Mutating a helical minibinder against bacterial phosphoheptose isomerase

Target sequence: MMNLWENSYNELLEVVKSIRHLEPLVYRALSGIIERLGKGGKILICGNGGSASDAQHFSAEIVGRLKGERRGLPAIALTSDGVLITAISNDYGYENVFSRQIEALGEPLDVLIAISTSGRSKSVNRAVETAHRHGLFIVYLTGAENPTLNDLGIIDVLIKVPSKSTQRVQEIHRFILHVMAEGIEQAMSF

Starting binder, 84 residues: SIEEEVRRLYDEVAAEIRKVRNLEDIERVVAWVNEKLEEAAKEPNKELRREQIKALRYARLVALMLKALEPSERPDLADRFLNR

In silico complex, binder last:
């Protein structure tokens, strides 16, 4: 007989067992991010709902610190300015809430971390398209399916969590973002 | 000085990382750096300990990043990231 705890526990355990193949992709993302931070670039991060929380959490760990004392590093969660979100949404449509900010703030040395558990979020995918046009390095965290824009070939590092459960995908995204924050901190502390 | 000791340690480790040719070499160098991290953790001078650990952690990260690359790409990444 299934219960709430056992079902969630077993789902998470199985996903954790299934993600070892993501390790080299995380290192590829890290190398791209670290190089650009060293040259004066910044990190832009976006996502909706729980992924907006992930974006802001990651930004706080980069600008602040994770484990070790170090200088602040430049990261902006594009979900943080509620005035911008409402204004852009009202004037141009919600699908433009992240891409408009990238248009204004994005530079070729910058990194976009795009988070969409489904890979179908219009606002996230438009952000990716805009980031590509502005020359940004693009890391995309998603779930089991390719993002709908994947055929354009514009994502530099695609990290697919092999689960169709939004909650499990978000838990693994948080794990990956923590690994990345720690690697960035180690690289930029030296 | 602390800076000189940390530089010598870093240069020693970086030289070994530049020599790796396959995944087994990467694993061996990472294990060796982990041993040096254990030794550094025992250093009584707090500032020297902190700076040695920072250098070793960075070098280990570069070695691990080589795992993401084809063997022919590894020397270029090592050069770009180890020149500090």
């Amino acid at each position: 007989m299934m219960n709430l705890w056992e079902n969630s526990y077993n789902e998470l355990l199985e996903v954790v067992k299934s993600i070892r193949h993501l390790e080299p992709l995380v290192y590829r993302a890290l190398s791209g991010i670290i190089e650009r931070l060293g040259k004066g670039g910044k990190i832009l991060i976006c996502g909706n709902g729980g992924s907006a929380s992930d974006a802001q959490h990651f930004s706080a760990e980069i600008v602040g610190r994770l484990k070790g004392e170090r200088r602040g590093l430049p990261a902006i969660a594009l979900t943080s300015d509620g005035v911008l979100i409402t204004a852009i949404s009202n004037d141009y449509g919600y699908e433009n809430v992240f891409s408009r900010q990238i248009e204004a703030l994005g530079e070729p040395l910058d990194v976009l971390i795009a988070i969409s558990t489904s890979g179908r979020s219009k606002s996230v995918n438009r952000a990716v398209e805009t980031a590509h046009r502005h020359g940004l390095f693009i890391v995309y965290l998603t779930g089991a399916e390719n993002p709908t824009l994947n055929d354009l070939g514009i994502i530099d590092v695609l990290i697919k969590v092999p689960s169709k459960s939004t909650q499990r995908v978000q838990e693994i995204h948080r794990f990956i973002l923590h690994v990345m924050a720690e690697g960035i901190e180690q690289a930029m502390s030296f | 000085s602390i800076e000189e000791e940390v530089r010598r340690l870093y240069d020693e480790v970086a030289a070994e990382i530049r020599k790796v040719r396959n995944l087994e070499d990467i694993e061996r160098v990472v294990a060796w750096v982990n041993e040096k991290l254990e030794e550094a953790a025992k250093e009584p001078n707090k500032e020297l300990r902190r700076e040695q650990i920072k250098a070793l952690r960075y070098a280990r990260l570069v070695a691990l990043m080589l795992k993401a690359l084809e063997p022919s790409e590894r020397p270029d990444l090592a050069d770009r990231f180890l020149n500090r």

The site has two parts. One helical stretch of the target presents E23, P24, Y27, R28, L30, S31, I34 and E35. Another presents G183, Q186, A187 and S189, followed by F190 in a terminal loop. The binder lays its third helix across this surface, with further contacts from its first and fourth helices and its tail.

Both the complexes and the binding outcomes described here are computed, not measured. Each mutant is made from the incumbent, the best design so far, and compared with it. All mutations are in the binder, and target residues are labeled as such.

The first mutant combines L61V and M65F, both in helix 3. L61 rests against target G183, and M65 lies across target Y27, L30 and S31. Predicted affinity decreases sharply. No reliable bound arrangement emerges, so there are no new contacts to inspect. One side chain shrinks while the other becomes bulkier and stiffer, and either could upset the fit.

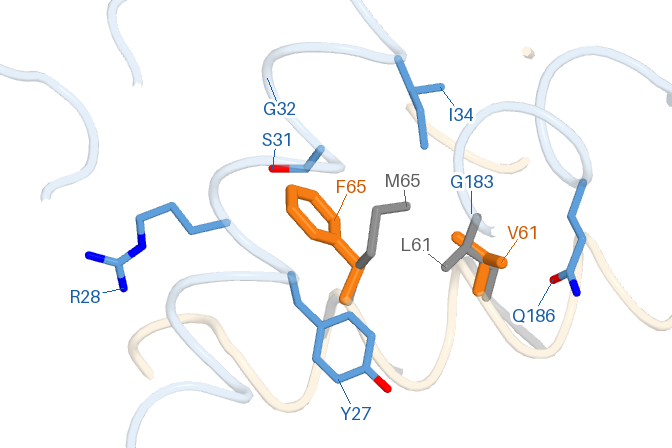
L61V and M65F overlaid on the earlier pose near target Y27, S31, I34 and G183, with old side chains gray, new ones orange and target residues blue. The close-ups each come from a single predicted structure, whose polar contacts are dashed; the text goes by what most predictions agree on, which may be fewer bonds.

Next, A55M is paired with M65F. The small A55, also in helix 3, touches target F190, while M65 covers target Y27, L30 and S31. This mutant scores far below the incumbent, and its placement is again uncertain. Both substitutions add bulk at existing contacts, so crowding is plausible.

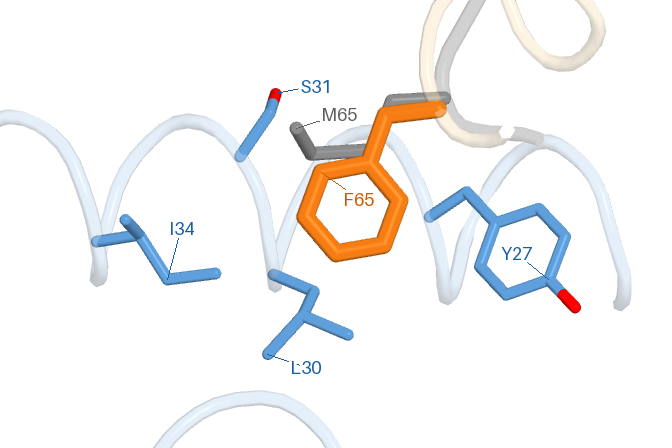
M65F beside target Y27, L30, S31 and I34.

Another mutant joins M65F to R80I. Alongside the methionine's contacts, this alters helix 4, where R80 forms a salt bridge with target E35. The pair is predicted to destabilize the complex severely, leaving no trustworthy pose. Isoleucine cannot make that salt bridge, but M65F is the common thread in these mutants. A rigid ring may fit poorly where a flexible methionine lay.

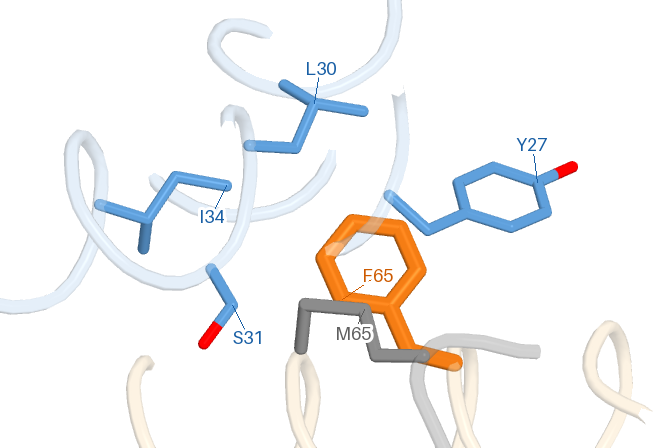
M65F with target Y27, L30, S31 and I34 around it.

K54Q and F81Y come next. K54 in helix 3 leans on target F190, and F81 in helix 4 sits against target S31, I34 and E35. The modelled interaction gets much weaker. Q54 only grazes target F190, and Y81 hydrogen bonds to target S31 in place of the broader packing. Binder R57 also loses target Q186, and R80 loses its salt bridge. One hydrogen bond seems poor compensation for so much lost contact.

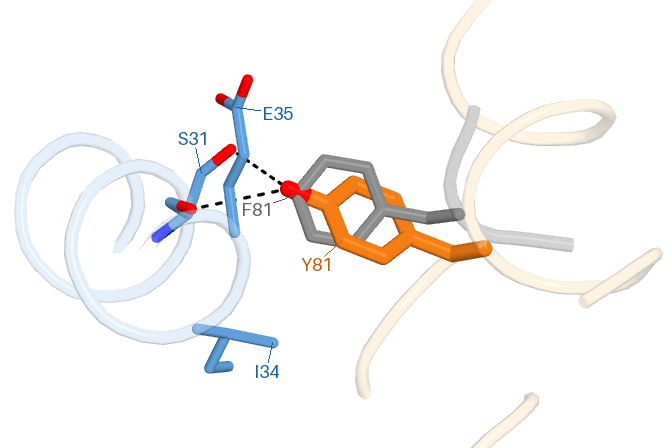
F81Y near target S31, I34 and E35.

L61W with L77M changes the leucine facing target G183 and a helix 4 leucine that just brushes target S31. The combination is predicted to be strongly deleterious, and no dependable pose results. Tryptophan is the likelier problem, since a residue that already reaches a target glycine is probably close to the backbone, with little room to grow.

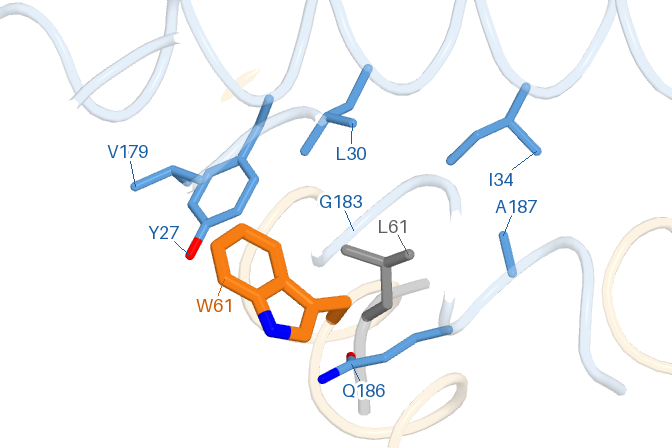
L61W overlaid on the earlier pose, among target Y27, L30, I34, G183, Q186 and A187.

Now take Y10F and L69F. Y10 in helix 1 touches target F190, whereas L69, in the loop after helix 3, has no consistent target contact. Predicted affinity increases, and this mutant becomes the incumbent. F10 keeps the contact with target F190, and F69 settles against target R28 and S31. Dropping the hydroxyl may suit a nonpolar neighbor, and the new loop ring can cover the arginine's long side chain. Either change could account for the gain.

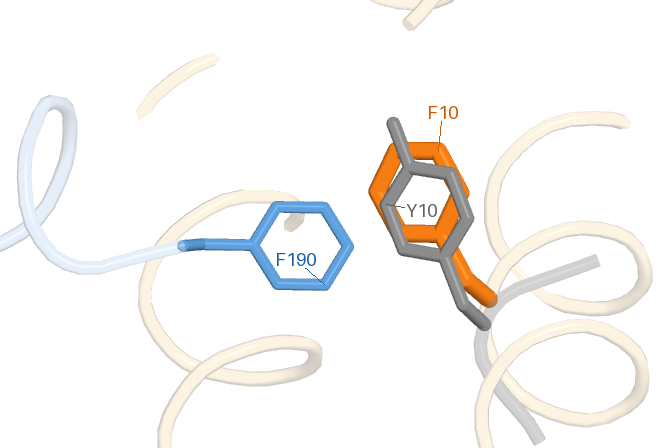
Y10F next to target F190.

F69A and R80Y replace that loop ring on target R28 and S31 and the arginine paired with target E35. The result is predicted to be neutral, so the incumbent stays. A69 has no lasting contact, while Y80 lies against target E35 and K39 and hydrogen bonds to the E35 backbone. Binder M65 trades target Y27 for I34, K54 leaves target F190, and K67 loses its salt bridge to target E23. The tyrosine may offset these losses, or the lost contacts may matter little.

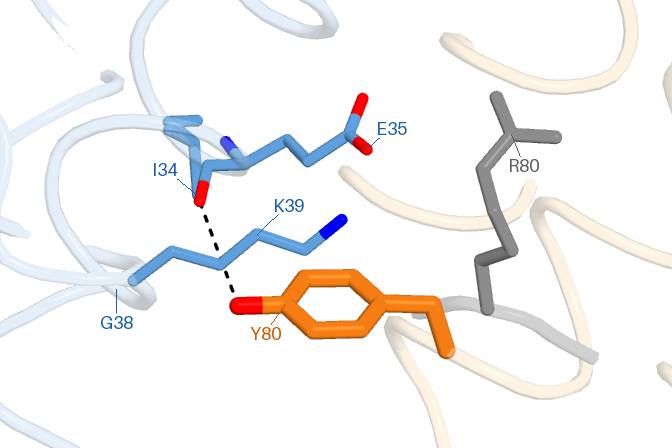
R80Y beside target I34, E35, G38 and K39.

The next pair is V6L and L64V. V6 in helix 1 is at the fringe of target F190, and L64 in helix 3 lies against target Y27. This mutant scores below the incumbent. V64 still reaches the tyrosine, but L6 has no regular contact and binder K54 loses target F190. Valine is shorter than leucine and less favorable in a helix, which may contribute.

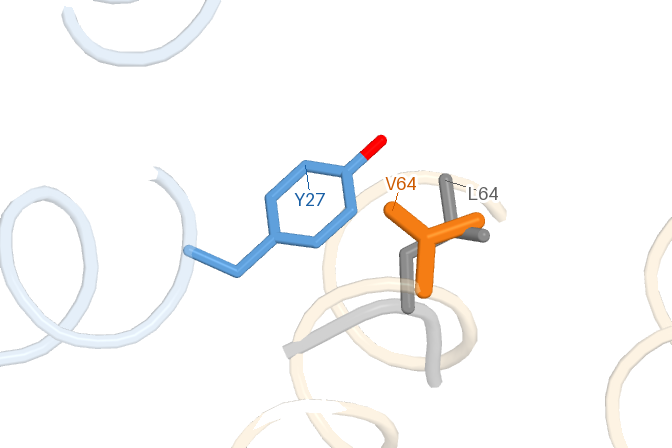
L64V against target Y27.

L61V and A68G both trim helix 3. In the incumbent, L61 contacts target Y27 and G183. A68 touches target P24, Y27 and R28, with a backbone hydrogen bond to R28. The pair is predicted to stabilize the complex, and this mutant takes over as incumbent.

V61 now meets target A187, and G68 keeps only the hydrogen bond. Binder R60 gains a hydrogen bond to target Q186 and K67 gains contact with target Y27, while M65 leaves that tyrosine and R84 loses its bond to the target A187 backbone. Smaller side chains may let the helix seat differently. L61V is evidently tolerable here, which adds to the suspicion that M65F hurt the first mutant.

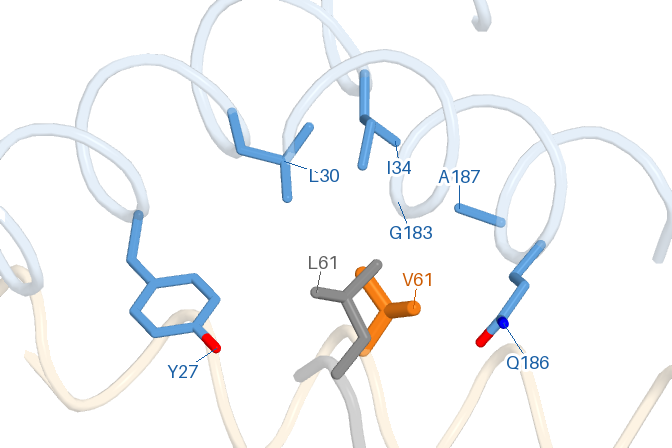
L61V among target Y27, L30, I34, G183, Q186 and A187.

Then come L64I and R84Y. L64 touches target Y27, and the binder's last residue, R84, both rests on target F190 and hydrogen bonds to its backbone. There is a large decrease in predicted affinity. Both replacements keep their packing partners, but the hydrogen bond disappears. That loss may matter, as may isoleucine's branching close to the helix backbone.

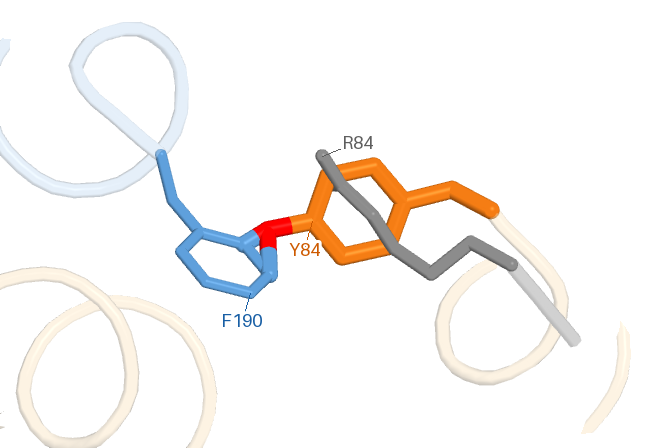
R84Y beside target F190.

R57E and M65L alter two helix 3 residues, the arginine touching target Q186 and the methionine now on target L30 and S31. The modelled interaction is essentially unchanged, and neither mutation is kept. E57 still touches target Q186, while L65 holds both contacts and adds target Y27. This suggests that charge is not crucial at 57 and that another aliphatic side chain can serve at 65.

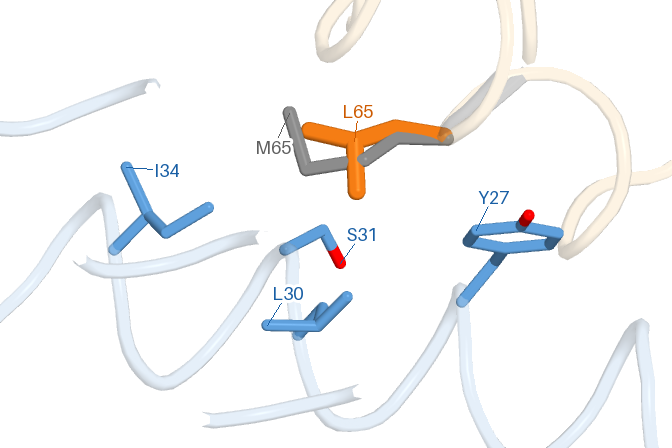
M65L near target Y27, L30, S31 and I34.

R60D with L64F changes the helix 3 arginine that hydrogen bonds to target Q186 and the leucine on target Y27. The mutant scores well below the incumbent. D60 makes no persistent contact, though F64 stays on the tyrosine, V61 gains target Q186 and M65 gains target I34. Aspartate is probably too short to replace the arginine's bond, and the ring at 64 may also fit less well.

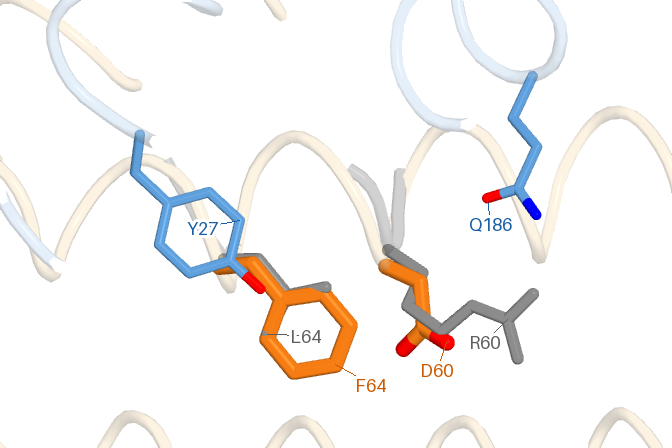
L64F and R60D with target Y27 and Q186.

F69Y and F81R exchange the phenylalanine on target R28 and S31 and the one on target S31, I34 and E35. Together they are predicted to be highly deleterious. Y69 keeps its contacts and adds a hydrogen bond to target S31, but R81 leaves its patch and merely skims target A187, M188 and F190. Binder M65 gains target I34, while R60 loses its hydrogen bond and R84 loses target F190. A charged side chain is probably a poor cover for the nonpolar target I34.

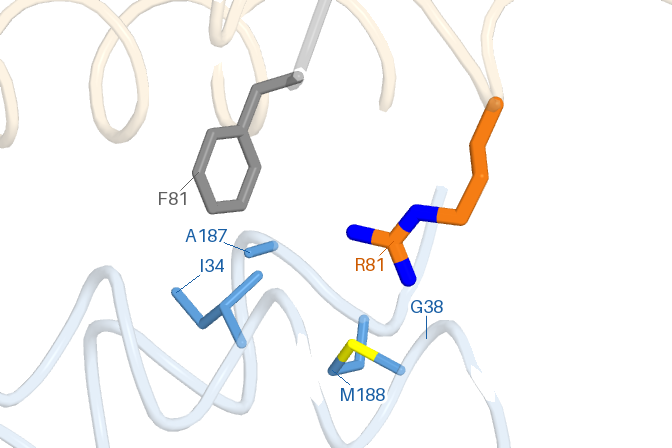
F81R near target I34, G38, A187 and M188, with the old binder overlaid on the new pose.

Y58A is tried with M65F. Y58 in helix 3 spans target A187 and F190, and M65 touches target L30 and S31. Predicted affinity decreases steeply. A58 retains only target F190, which binder V6 now also touches, and F65 keeps the methionine's contacts while adding target I34. The ring at 65 can therefore be placed, but touching more residues need not mean fitting better. Removing the large tyrosine may be costly too.

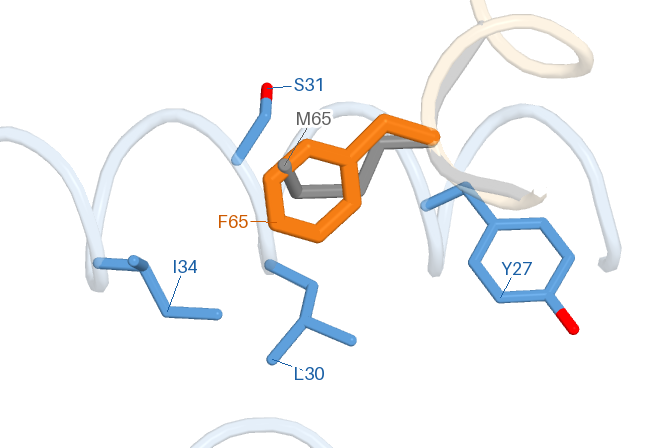
M65F against target L30, S31 and I34, with target Y27 also drawn.

Y58M and K67Y replace that tyrosine on target A187 and F190 and the helix 3 lysine that bridges to target E23 and touches target Y27. The modelled interaction becomes far weaker, with no credible pose. The likely costs are the flat ring at 58 and the positive charge at 67, though they cannot be separated.

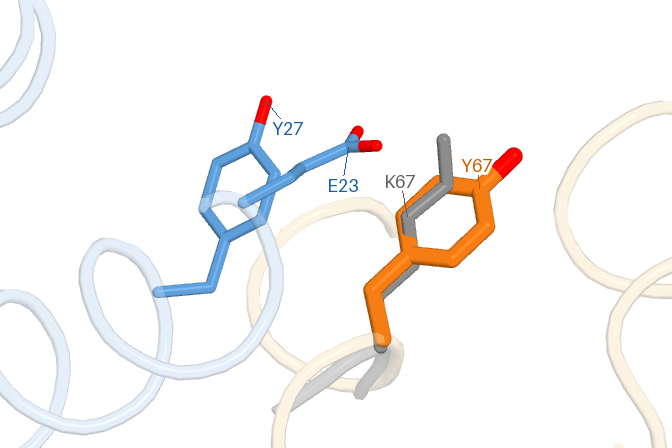
K67Y overlaid on the earlier pose beside target E23 and Y27.

R60V plus F69Y changes the hydrogen bond donor to target Q186 and the ring on target R28 and S31. This is predicted to destabilize the complex greatly, and the binder's position is unresolved. Valine's side chain cannot hydrogen bond, consistent with the loss seen with R60D. However, F69Y has now appeared in two poorly scoring mutants, so its hydroxyl may share the blame.

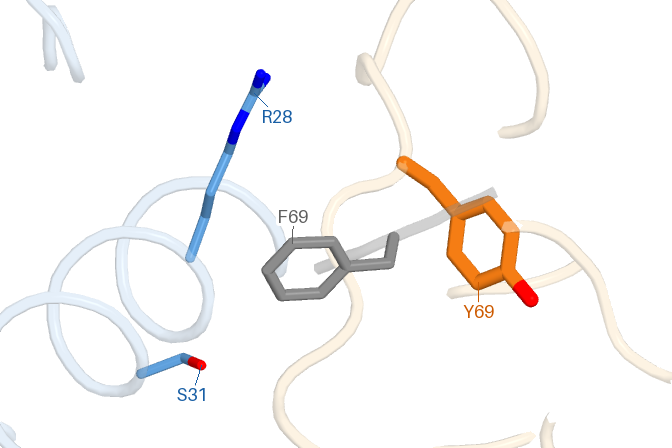
F69Y near target R28 and S31.

L64M and K67L alter two residues touching target Y27, with K67 also paired to target E23. The mutant scores far below the incumbent. The binder shifts, putting M64 against target I34, G183, Q186 and A187, and L67 against target Y27 and L30. Binder L23 reaches target Y27 and R60 bonds to the backbone of target Q186 and A187, but F10, K54 and A55 all leave target F190. Losing the salt bridge may help the helix slide, and the new contacts apparently do not replace those around F190.

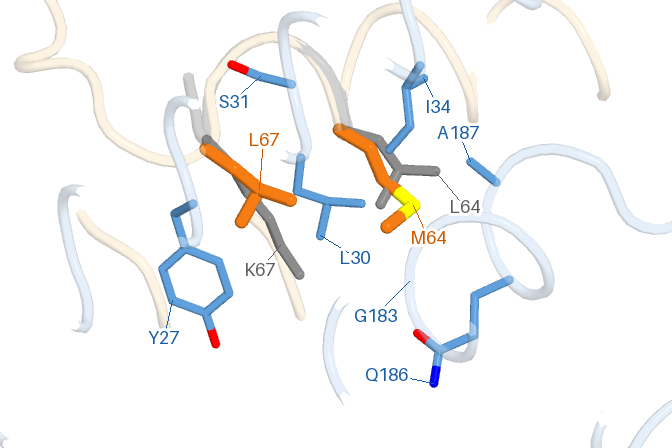
K67L and L64M near target Y27, L30, I34, Q186 and A187, with the old binder overlaid on the new pose.

The best design overall carries Y10F, L61V, A68G and L69F. It scores far above the starting binder, and its modelled interface is a confident one, including a salt bridge from binder E73 to target R28.

Final sequence: SIEEEVRRLFDEVAAEIRKVRNLEDIERVVAWVNEKLEEAAKEPNKELRREQIKALRYARVVALMLKGFEPSERPDLADRFLNR

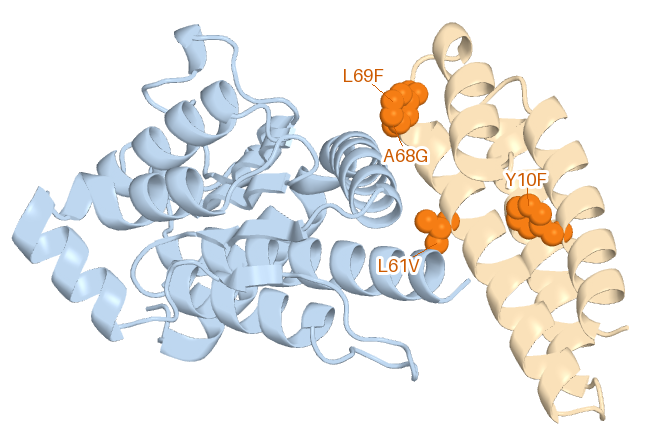
The final complex, with the target pale blue, the binder pale orange and the side chains that differ from the start as orange spheres.

So what does this target want? Because every mutant has two mutations, single positions are judged by inference. The predictions favor surrounding target F190 with binder F10, K54, A55, Y58 and R84, keeping a ring at 58 and the backbone hydrogen bond from 84. Along helix 3 they favor modest side chains: valine at 61 together with glycine at 68, leucine at 64 against target Y27, and methionine or leucine at 65 against target L30 and S31. Phenylalanine suits 81, over target I34, and also 69, over target R28, although F69A is tolerated alongside R80Y.

For polar contacts, the predictions favor long basic residues, with R60 reaching target Q186 and K67 reaching target E23. Positions 57 and 80 look more flexible. They argue against aromatic bulk at 61 or 65, departures from leucine at 64, short side chains at 60, polar replacements at 81, and changes that pull the binder away from target F190.